Q: Which surface of the target, a bacterial DUF4332 domain-containing protein, does this 72-residue minibinder cover?

Target sequence: MPELVGFIEEAGLEKSNKFLAAVAQPKDRKALAEKWGVDARKLLELGNRADLARIKGIGAIYSDLLEFAGVDTVVELSKRNSDNLYDKIKEVAAEHHVRRLPRLEVVQDWVAQAKSLDRGIFY

Starting binder sequence: MTVEEEMDRARRELLAFVRRKRRKGYSPADITVLVALLMMAMEEEFIKRLPELLEEKRARMLEEVDEELARR

Predicted complex (target, then binder):
């Protein structure tokens, strides 16, 4: 997988918005996976992270928490009730040894941001 | 080298990578995606051997990344 960092850098895809666009469609994801010799499912996982990264305040560990809570994408985030999501995040954080938790108002802001964004990744 | 020692090395290298990308002007979103890629590579080498301990170490590392990205 260190080779994949090099491929991304040489293709000019280090910017998350450009990377997301490059892997957004299943056919493009498969083509890049074949070109780079990597599993297309790994490119989808990275694409989901790039999609969630469009939400201001969602970094590496909060992306993990959201995935543990069943939220992989901005579209899925936009459909969640903030109180229920916050409760689920507390639950999965304990399960997965995460100490840093967002406050409820942070989760509310994530859901609000998500509702203002278009779908970024397709299956 | 033990798994613990390898994880400590990986942690230091990850934070150095994050600091370099910040200095080059990459956004927190850009760096978050690149960190996800590096964590996938680490998972292939370490997580199967000590999954509970490595999961805790992974969480600590990613918390440090987010703290670094939040610095002014």
């Amino acid at each position: 997988m260190p080779e994949l960092v090099g491929f991304i850098e040489e293709a000019g895809l280090e910017k998350s918005n450009k990377f997301l666009a490059a892997v957004a469609q299943p056919k493009d994801r498969k083509a890049l996976a074949e070109k780079w010799g990597v599993d297309a499912r790994k490119l989808l996982e990275l694409g989901n992270r790039a999609d969630l990264a469009r939400i201001k305040g969602i970094g590496a560990i909060y992306s993990d928490l959201l995935e543990f809570a069943g939220v992989d994408t901005v579209v899925e985030l936009s459909k969640r009730n903030s109180d229920n999501l916050y409760d689920k995040i507390k639950e999965v954080a304990a399960e997965h040894h995460v100490r840093r938790l967002p406050r409820l108002e942070v989760v509310q802001d994530w859901v609000a941001q998500a509702k203002s964004l278009d779908r970024g990744i397709f299956y | 080298m033990t798994v613990e020692e390898e994880m400590d090395r990986a942690r230091r290298e990850l934070l150095a990578f994050v600091r370099r990308k910040r200095r080059k002007g990459y956004s927190p979103a850009d760096i978050t995606v690149l960190v996800a890629l590096l964590m996938m590579a680490m998972e292939e080498e370490f997580i199967k051997r000590l999954p509970e301990l490595l999961e805790e170490k992974r969480a600590r590392m990613l918390e440090e990344v987010d703290e670094e990205l939040a610095r002014r």

A: It covers a largely nonpolar patch of helices, including target Val5, Phe19, Leu46, Ala50, Ala60 and Ile61, along with charged residues and the loops at Glu14 to Lys15 and His97 to Arg100. The binder meets this surface mainly with its second and third helices. All structures and outcomes here are a model's predictions, and none is a laboratory measurement.

Q: Each round is compared with the parent sequence, the best design so far. What does the substitution L62K do?

A: It is predicted to be neutral, so the parent sequence stays. Binder Leu62, in helix 3, lies against target Ala60 and Ile61, whereas lysine finds no lasting partner. Binder Glu55 and Glu56 also lose contacts with target His96 and His97. The contacts do not explain why these losses are tolerated.

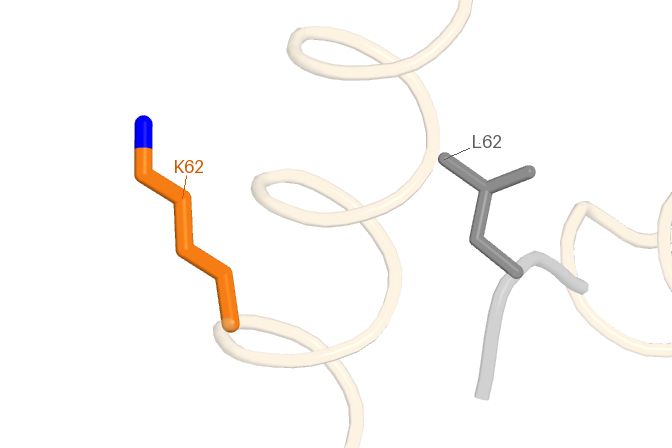
L62K with the old binder laid onto the new pose, the old side chain in gray and the new in orange; target residues, blue in these close-ups, are too distant to appear. These views use one predicted model apiece and draw its polar contacts as dashes; the discussion ignores those that don't recur across predictions.

Q: What about V35S, in helix 2?

A: Predicted affinity is about the same, and the substitution is not kept. Binder Val35 only grazes target Ala60, and serine makes no steady contact. Elsewhere helix 2 gains contacts near the target's N-terminus while helix 3 loses some at the target's histidines. Valine seems to contribute little here.

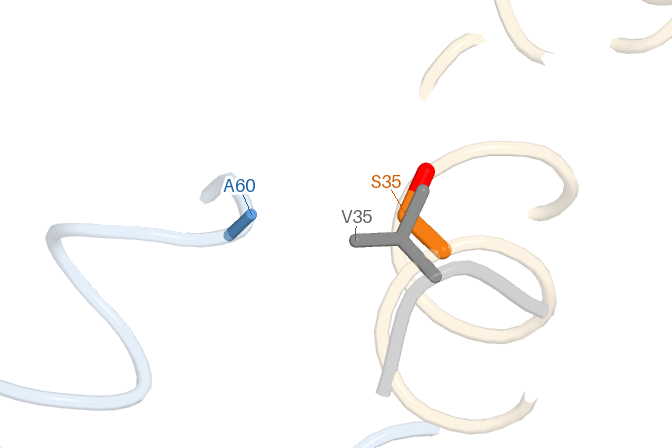
V35S beside target Ala60.

Q: How does E56K fare?

A: No real change is predicted, so the parent sequence stands. Lysine rests against target His97 as glutamate does, suggesting that this helix 3 contact depends little on the sign of the charge. Binder Thr32 gains target Ala60, while binder Lys21 loses its salt bridge to target Glu14.

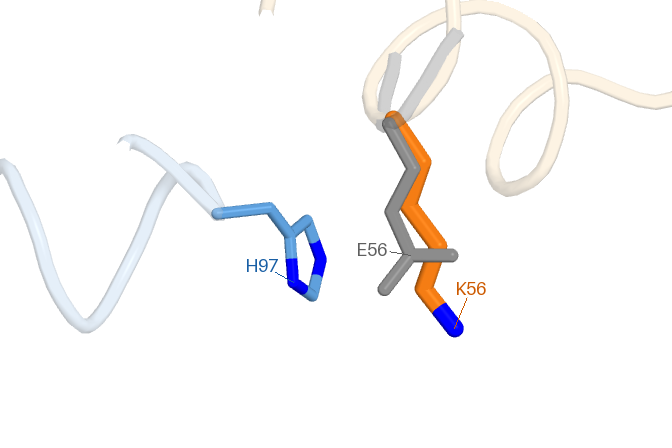
E56K beside target His97.

Q: And R58V, also in helix 3?

A: It brings a large predicted loss and is discarded. Binder Arg58 forms a salt bridge with target Asp64, despite lying near the like-charged target Arg49. With valine, the model cannot place the binder reliably. A short, uncharged side chain cannot make that bridge, which is a likely cause.

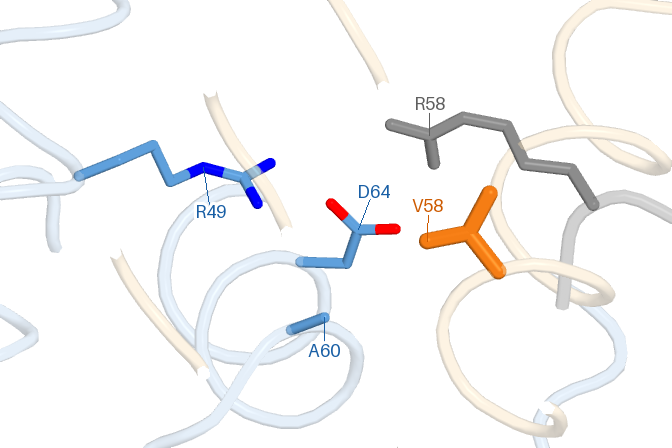
R58V superimposed on the parent's pose, with target Arg49, Ala60 and Asp64.

Q: What happens with E67R?

A: The substitution is predicted to be neutral and is left behind. Both side chains, late in helix 3, merely brush target Arg100. The contact is probably too marginal for a charge reversal to matter.

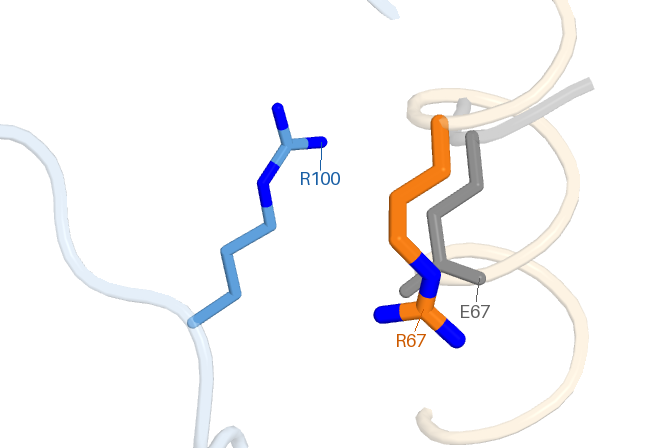
E67R beside target Arg100.

Q: What does D30E do in helix 2?

A: Predicted affinity is far lower, so aspartate stays. Binder Asp30 packs and forms a salt bridge with target Lys15, and hydrogen bonds to both the side chain and backbone of target Ser16. The variant yields no trustworthy binding arrangement. Glutamate keeps the charge but adds a methylene group, which probably pushes the carboxylate out of register, since hydrogen bonds demand precise distances.

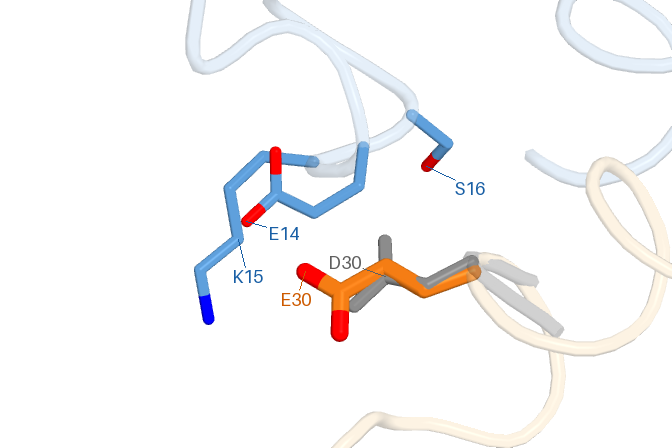
D30E with target Glu14, Lys15 and Ser16.

Q: What comes of E56L?

A: This is a predicted gain, and it becomes the parent sequence. Leucine still contacts target His97, and a nonpolar side chain may suit the face of that ring better than glutamate or lysine. Binder Glu55 stops packing against target His96. Binder Thr32 gains target Ala60, but it also does so with E56K, so that alone is an unlikely explanation.

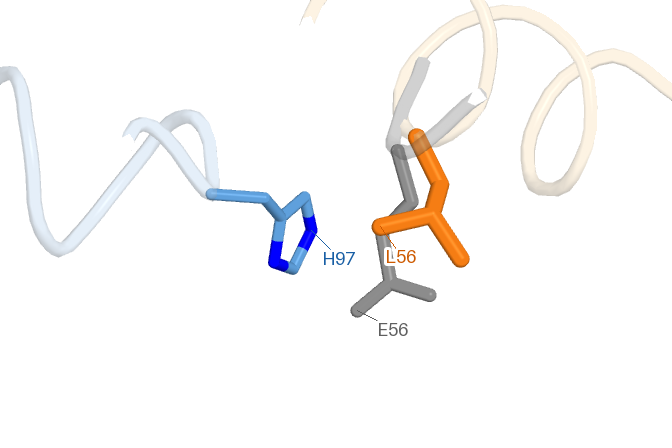
E56L beside target His97.

Q: How do Y26Q, R58Y and L62I fare together?

A: The set is predicted to be strongly deleterious and is dropped. In the parent, binder Tyr26, in a loop, hydrogen bonds to target Glu14 and lies against Glu14 and Lys15. Binder Arg58 pairs with target Asp64, and binder Leu62 covers target Ala60 and Ile61. The variant's placement is too uncertain to read new contacts. Losing Arg58 could suffice, given R58V, but the three effects cannot be separated.

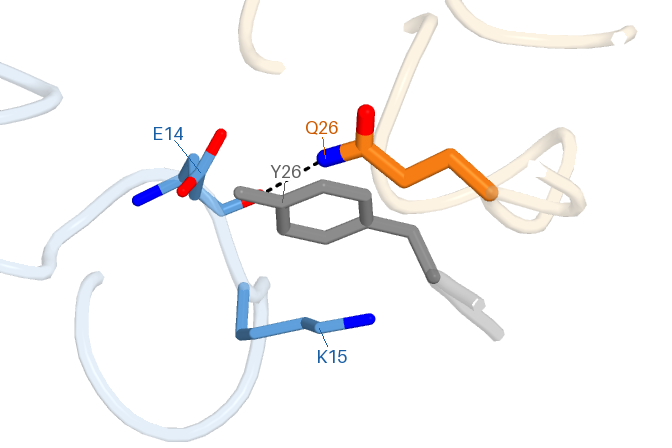
Y26Q, one of this round's substitutions, with target Glu14 and Lys15.

Q: What is the effect of E55K, in helix 3?

A: Predicted affinity is higher, and Lys55 is carried forward. Glutamate hydrogen bonds to target His96 and touches His97, whereas lysine packs against His96. Binder Ala59 and Leu62 gain target Val98 and Asp64 respectively, while binder Ala41 leaves target Pro2. Helix 3 may settle more favorably, and a positive charge may also suit nearby target Glu95.

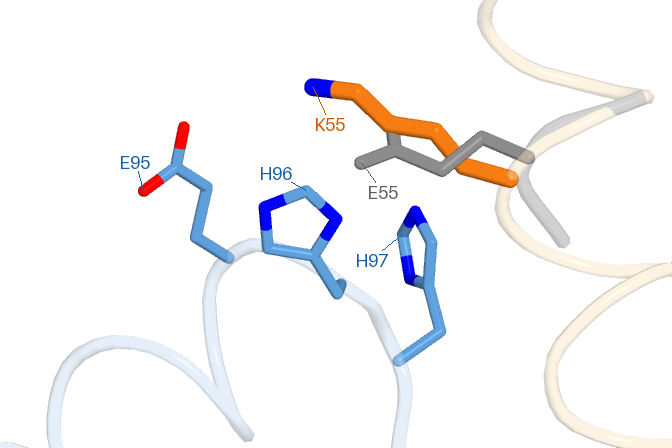
E55K with target Glu95, His96 and His97.

Q: And A59G, one turn along?

A: The result is a predicted loss, so alanine remains. Its methyl group sits against target Val98, while glycine hardly reaches Val98 or Ile61. Binder Arg60 also loses its hydrogen bond to the backbone of target His97. Glycine removes packing and tends to loosen helices, and either could contribute.

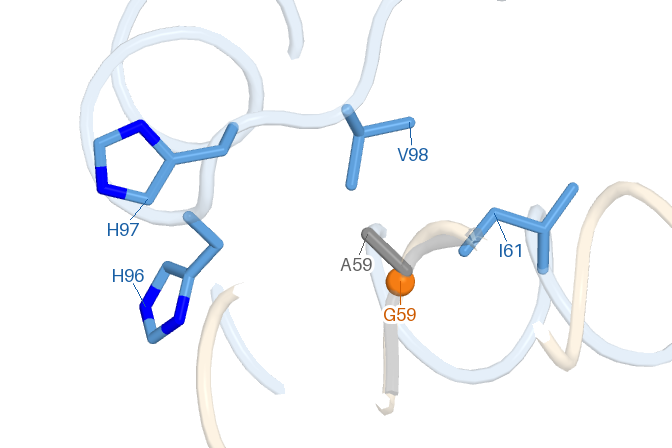
A59G with target Ile61, His96, His97 and Val98.

Q: What about combining A29V, E44K and R58I?

A: Predicted affinity falls sharply, and none is kept. In the parent, binder Ala29 of helix 2 rests on target Ala53, while binder Glu44 and Arg58 form salt bridges with target Lys42 and Asp64. No reliable complex emerges for the variant. Valine might crowd Ala53, lysine might repel Lys42, and isoleucine cannot pair with Asp64, but this round isolates none of them.

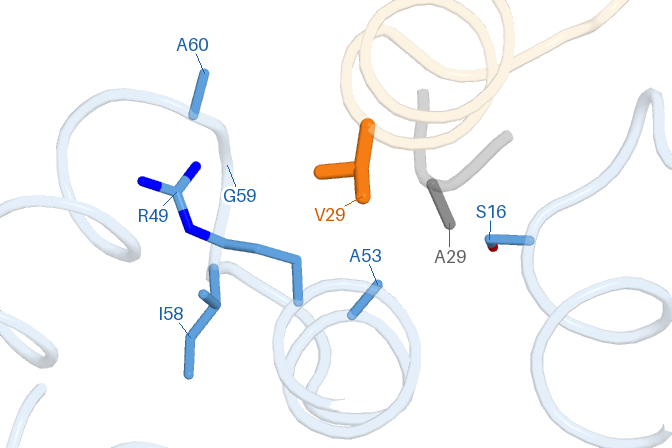
A29V, one of this round's substitutions, with target Ser16, Arg49, Ala53, Ile58, Gly59 and Ala60.

Q: What do Y26F, L37A and E45R do together?

A: They give a large predicted gain, and all enter the parent sequence. Binder Phe26 keeps the packing against target Glu14 and Lys15 without tyrosine's hydrogen bond. In helix 2, binder Leu37 touches target Met1, Leu4, Val5 and Leu46, whereas alanine touches only Leu46. Binder position 45 has no steady partner before or after, and binder Leu62 loses target Asp64.

The gain therefore comes without added contacts. A smaller residue at 37 might let the helix seat more comfortably, but no single substitution can take the credit.

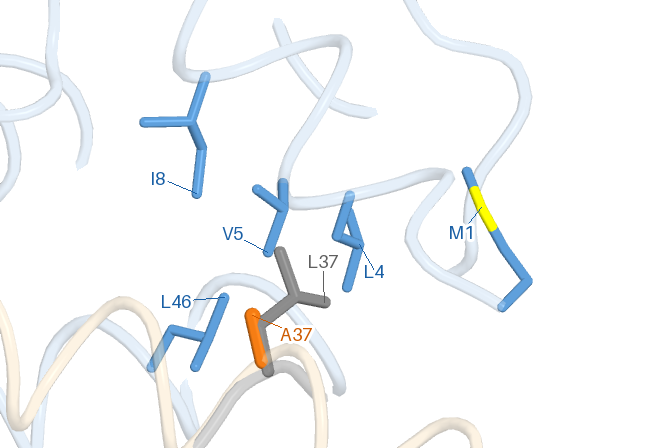
L37A, one of this round's substitutions, with target Met1, Leu4, Val5, Ile8 and Leu46.

Q: How does A41G turn out?

A: It is predicted to be deleterious and is not adopted. Binder Ala41 has no persistent target contact in this parent, and glycine just skims target Met1. Binder Leu34 also loses target Ile8. A more flexible helix 2 is a plausible reason.

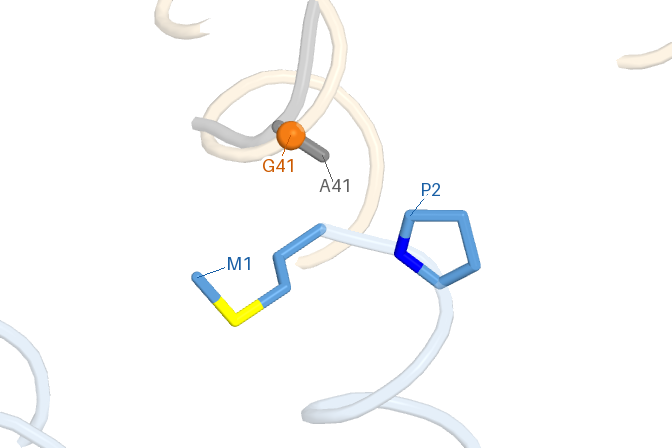
A41G near target Met1 and Pro2.

Q: What does L62Q do?

A: Predicted affinity is lower, so leucine stays. Glutamine keeps the contacts with target Ala60 and Ile61 and adds packing and a hydrogen bond with Asp64, while binder Val65 gains target Ala60. Burying a polar amide may cost more than the bond repays, whereas the tolerated lysine, in an earlier parent, stays clear of this patch. The contacts alone do not explain the loss.

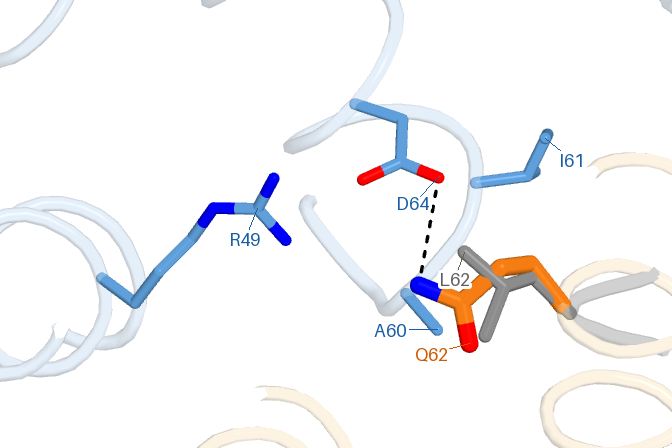
L62Q with target Arg49, Ala60, Ile61 and Asp64.

Q: And T32S, in helix 2?

A: The prediction is essentially unchanged, and threonine is retained. Binder Thr32 lies against target Gly59 and Ala60. Serine keeps only Ala60, while binder Val33 gains target Leu46. Threonine's methyl group appears dispensable.

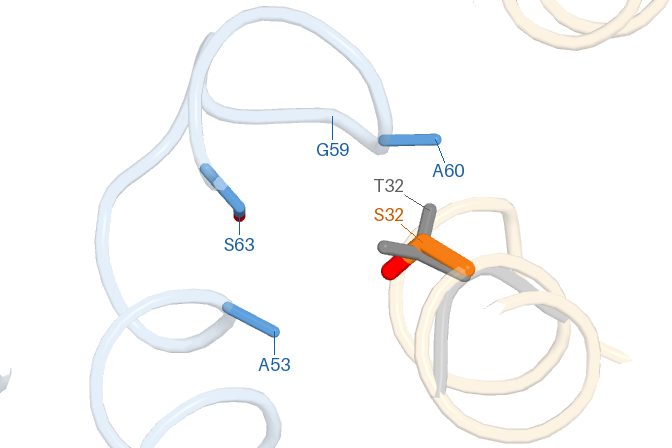
T32S with target Ala53, Gly59, Ala60 and Ser63.

Q: What about R9E, in helix 1?

A: This one is predicted to be neutral, leaving the parent sequence as it is. Neither side chain holds a contact with the target, which probably explains why reversing the charge matters so little.

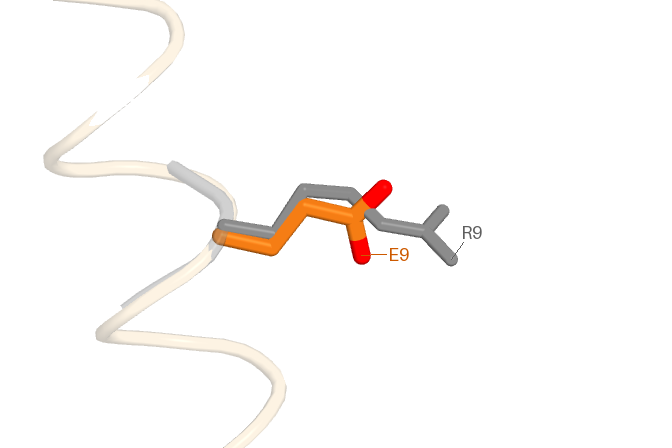
R9E, with no target residue near enough to draw.

Q: How does L54F fare?

A: It is predicted to be beneficial and joins the parent sequence. Neither leucine nor phenylalanine at this helix 3 position steadily touches the target, so the contacts offer no explanation. The ring might improve packing within the binder, but that is conjecture.

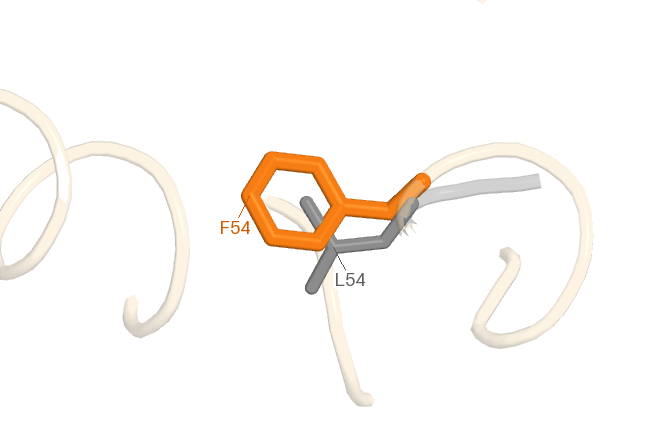
L54F, with no target residue near enough to draw.

Q: What happens with A37E?

A: A large predicted loss follows, and Ala37 stays. Alanine sits against target Leu46, while the glutamate variant has no dependable placement. Both leucine and alanine are accommodated here, so the likely problem is a charge forced into the nonpolar patch around target Leu4, Val5 and Leu46.

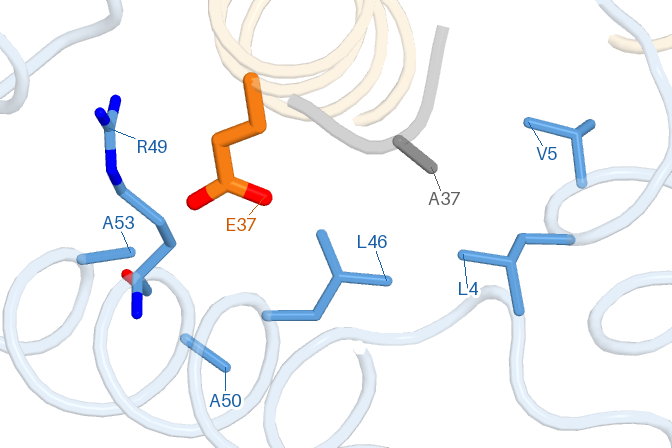
A37E superimposed on the parent's pose, with target Leu4, Val5, Leu46, Arg49, Ala50 and Ala53.

Q: And L34A?

A: Predicted affinity holds about level, and the substitution is not kept. Binder Leu34, in helix 2, packs against target Ile8, while alanine only grazes target Val5. The Ile8 contact seems to add little by itself.

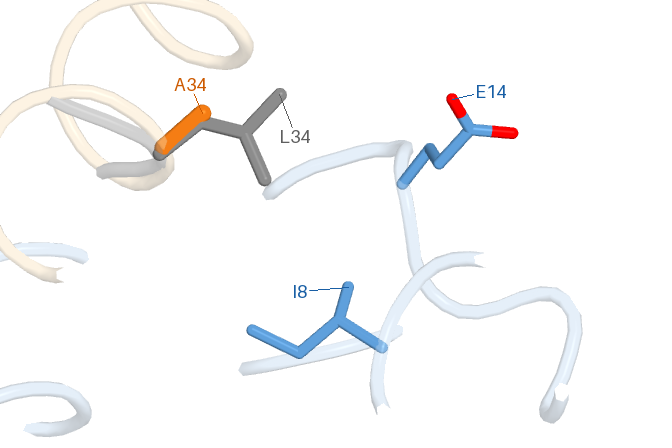
L34A with target Ile8 and Glu14.

Q: Which design comes out best overall?

A: It is the one carrying Y26F, L37A, E45R, L54F, E55K and E56L. Its predicted affinity is far higher than the starting binder's, and its interface is modelled with confidence.

Final binder sequence: MTVEEEMDRARRELLAFVRRKRRKGFSPADITVLVAALMMAMEERFIKRLPELFKLKRARMLEEVDEELARR

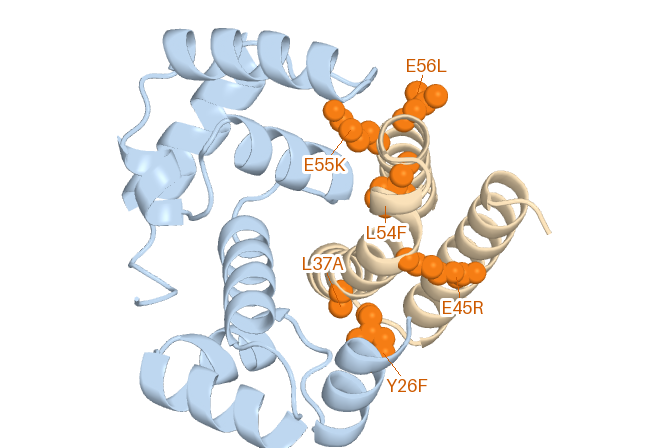
The whole final complex, with the target in pale blue, the binder in pale orange and the side chains that differ from the start as orange spheres.

Q: What does this target want from a binder?

A: The predictions favor precise polar contacts around a nonpolar center. The clearest are binder Asp30 at target Lys15 and Ser16, where even glutamate is disfavored, and binder Arg58 at target Asp64. Binder Arg60, Glu63 and Asp66 hydrogen bond to the target's backbone, and binder Lys21 and Glu44 add salt bridges, though none of these is tested alone.

In the center, binder Val33, Ala37 and Met40 cover target Phe19, Ala50 and Leu46, and position 37 appears to need a nonpolar side chain. Along helix 3, the predictions favor lysine at 55 and leucine at 56 by the target's histidines, leucine over glutamine at 62, and phenylalanine at 54, away from the target. Binder Phe26, Ala37 and Arg45 are favored as a set, while positions 9, 32, 34, 35 and 67 tolerate the substitutions tried.

The changes to avoid, by these predictions, are lengthening Asp30, removing Arg58, placing an acidic residue at 37, and putting glycine at helical positions 41 or 59.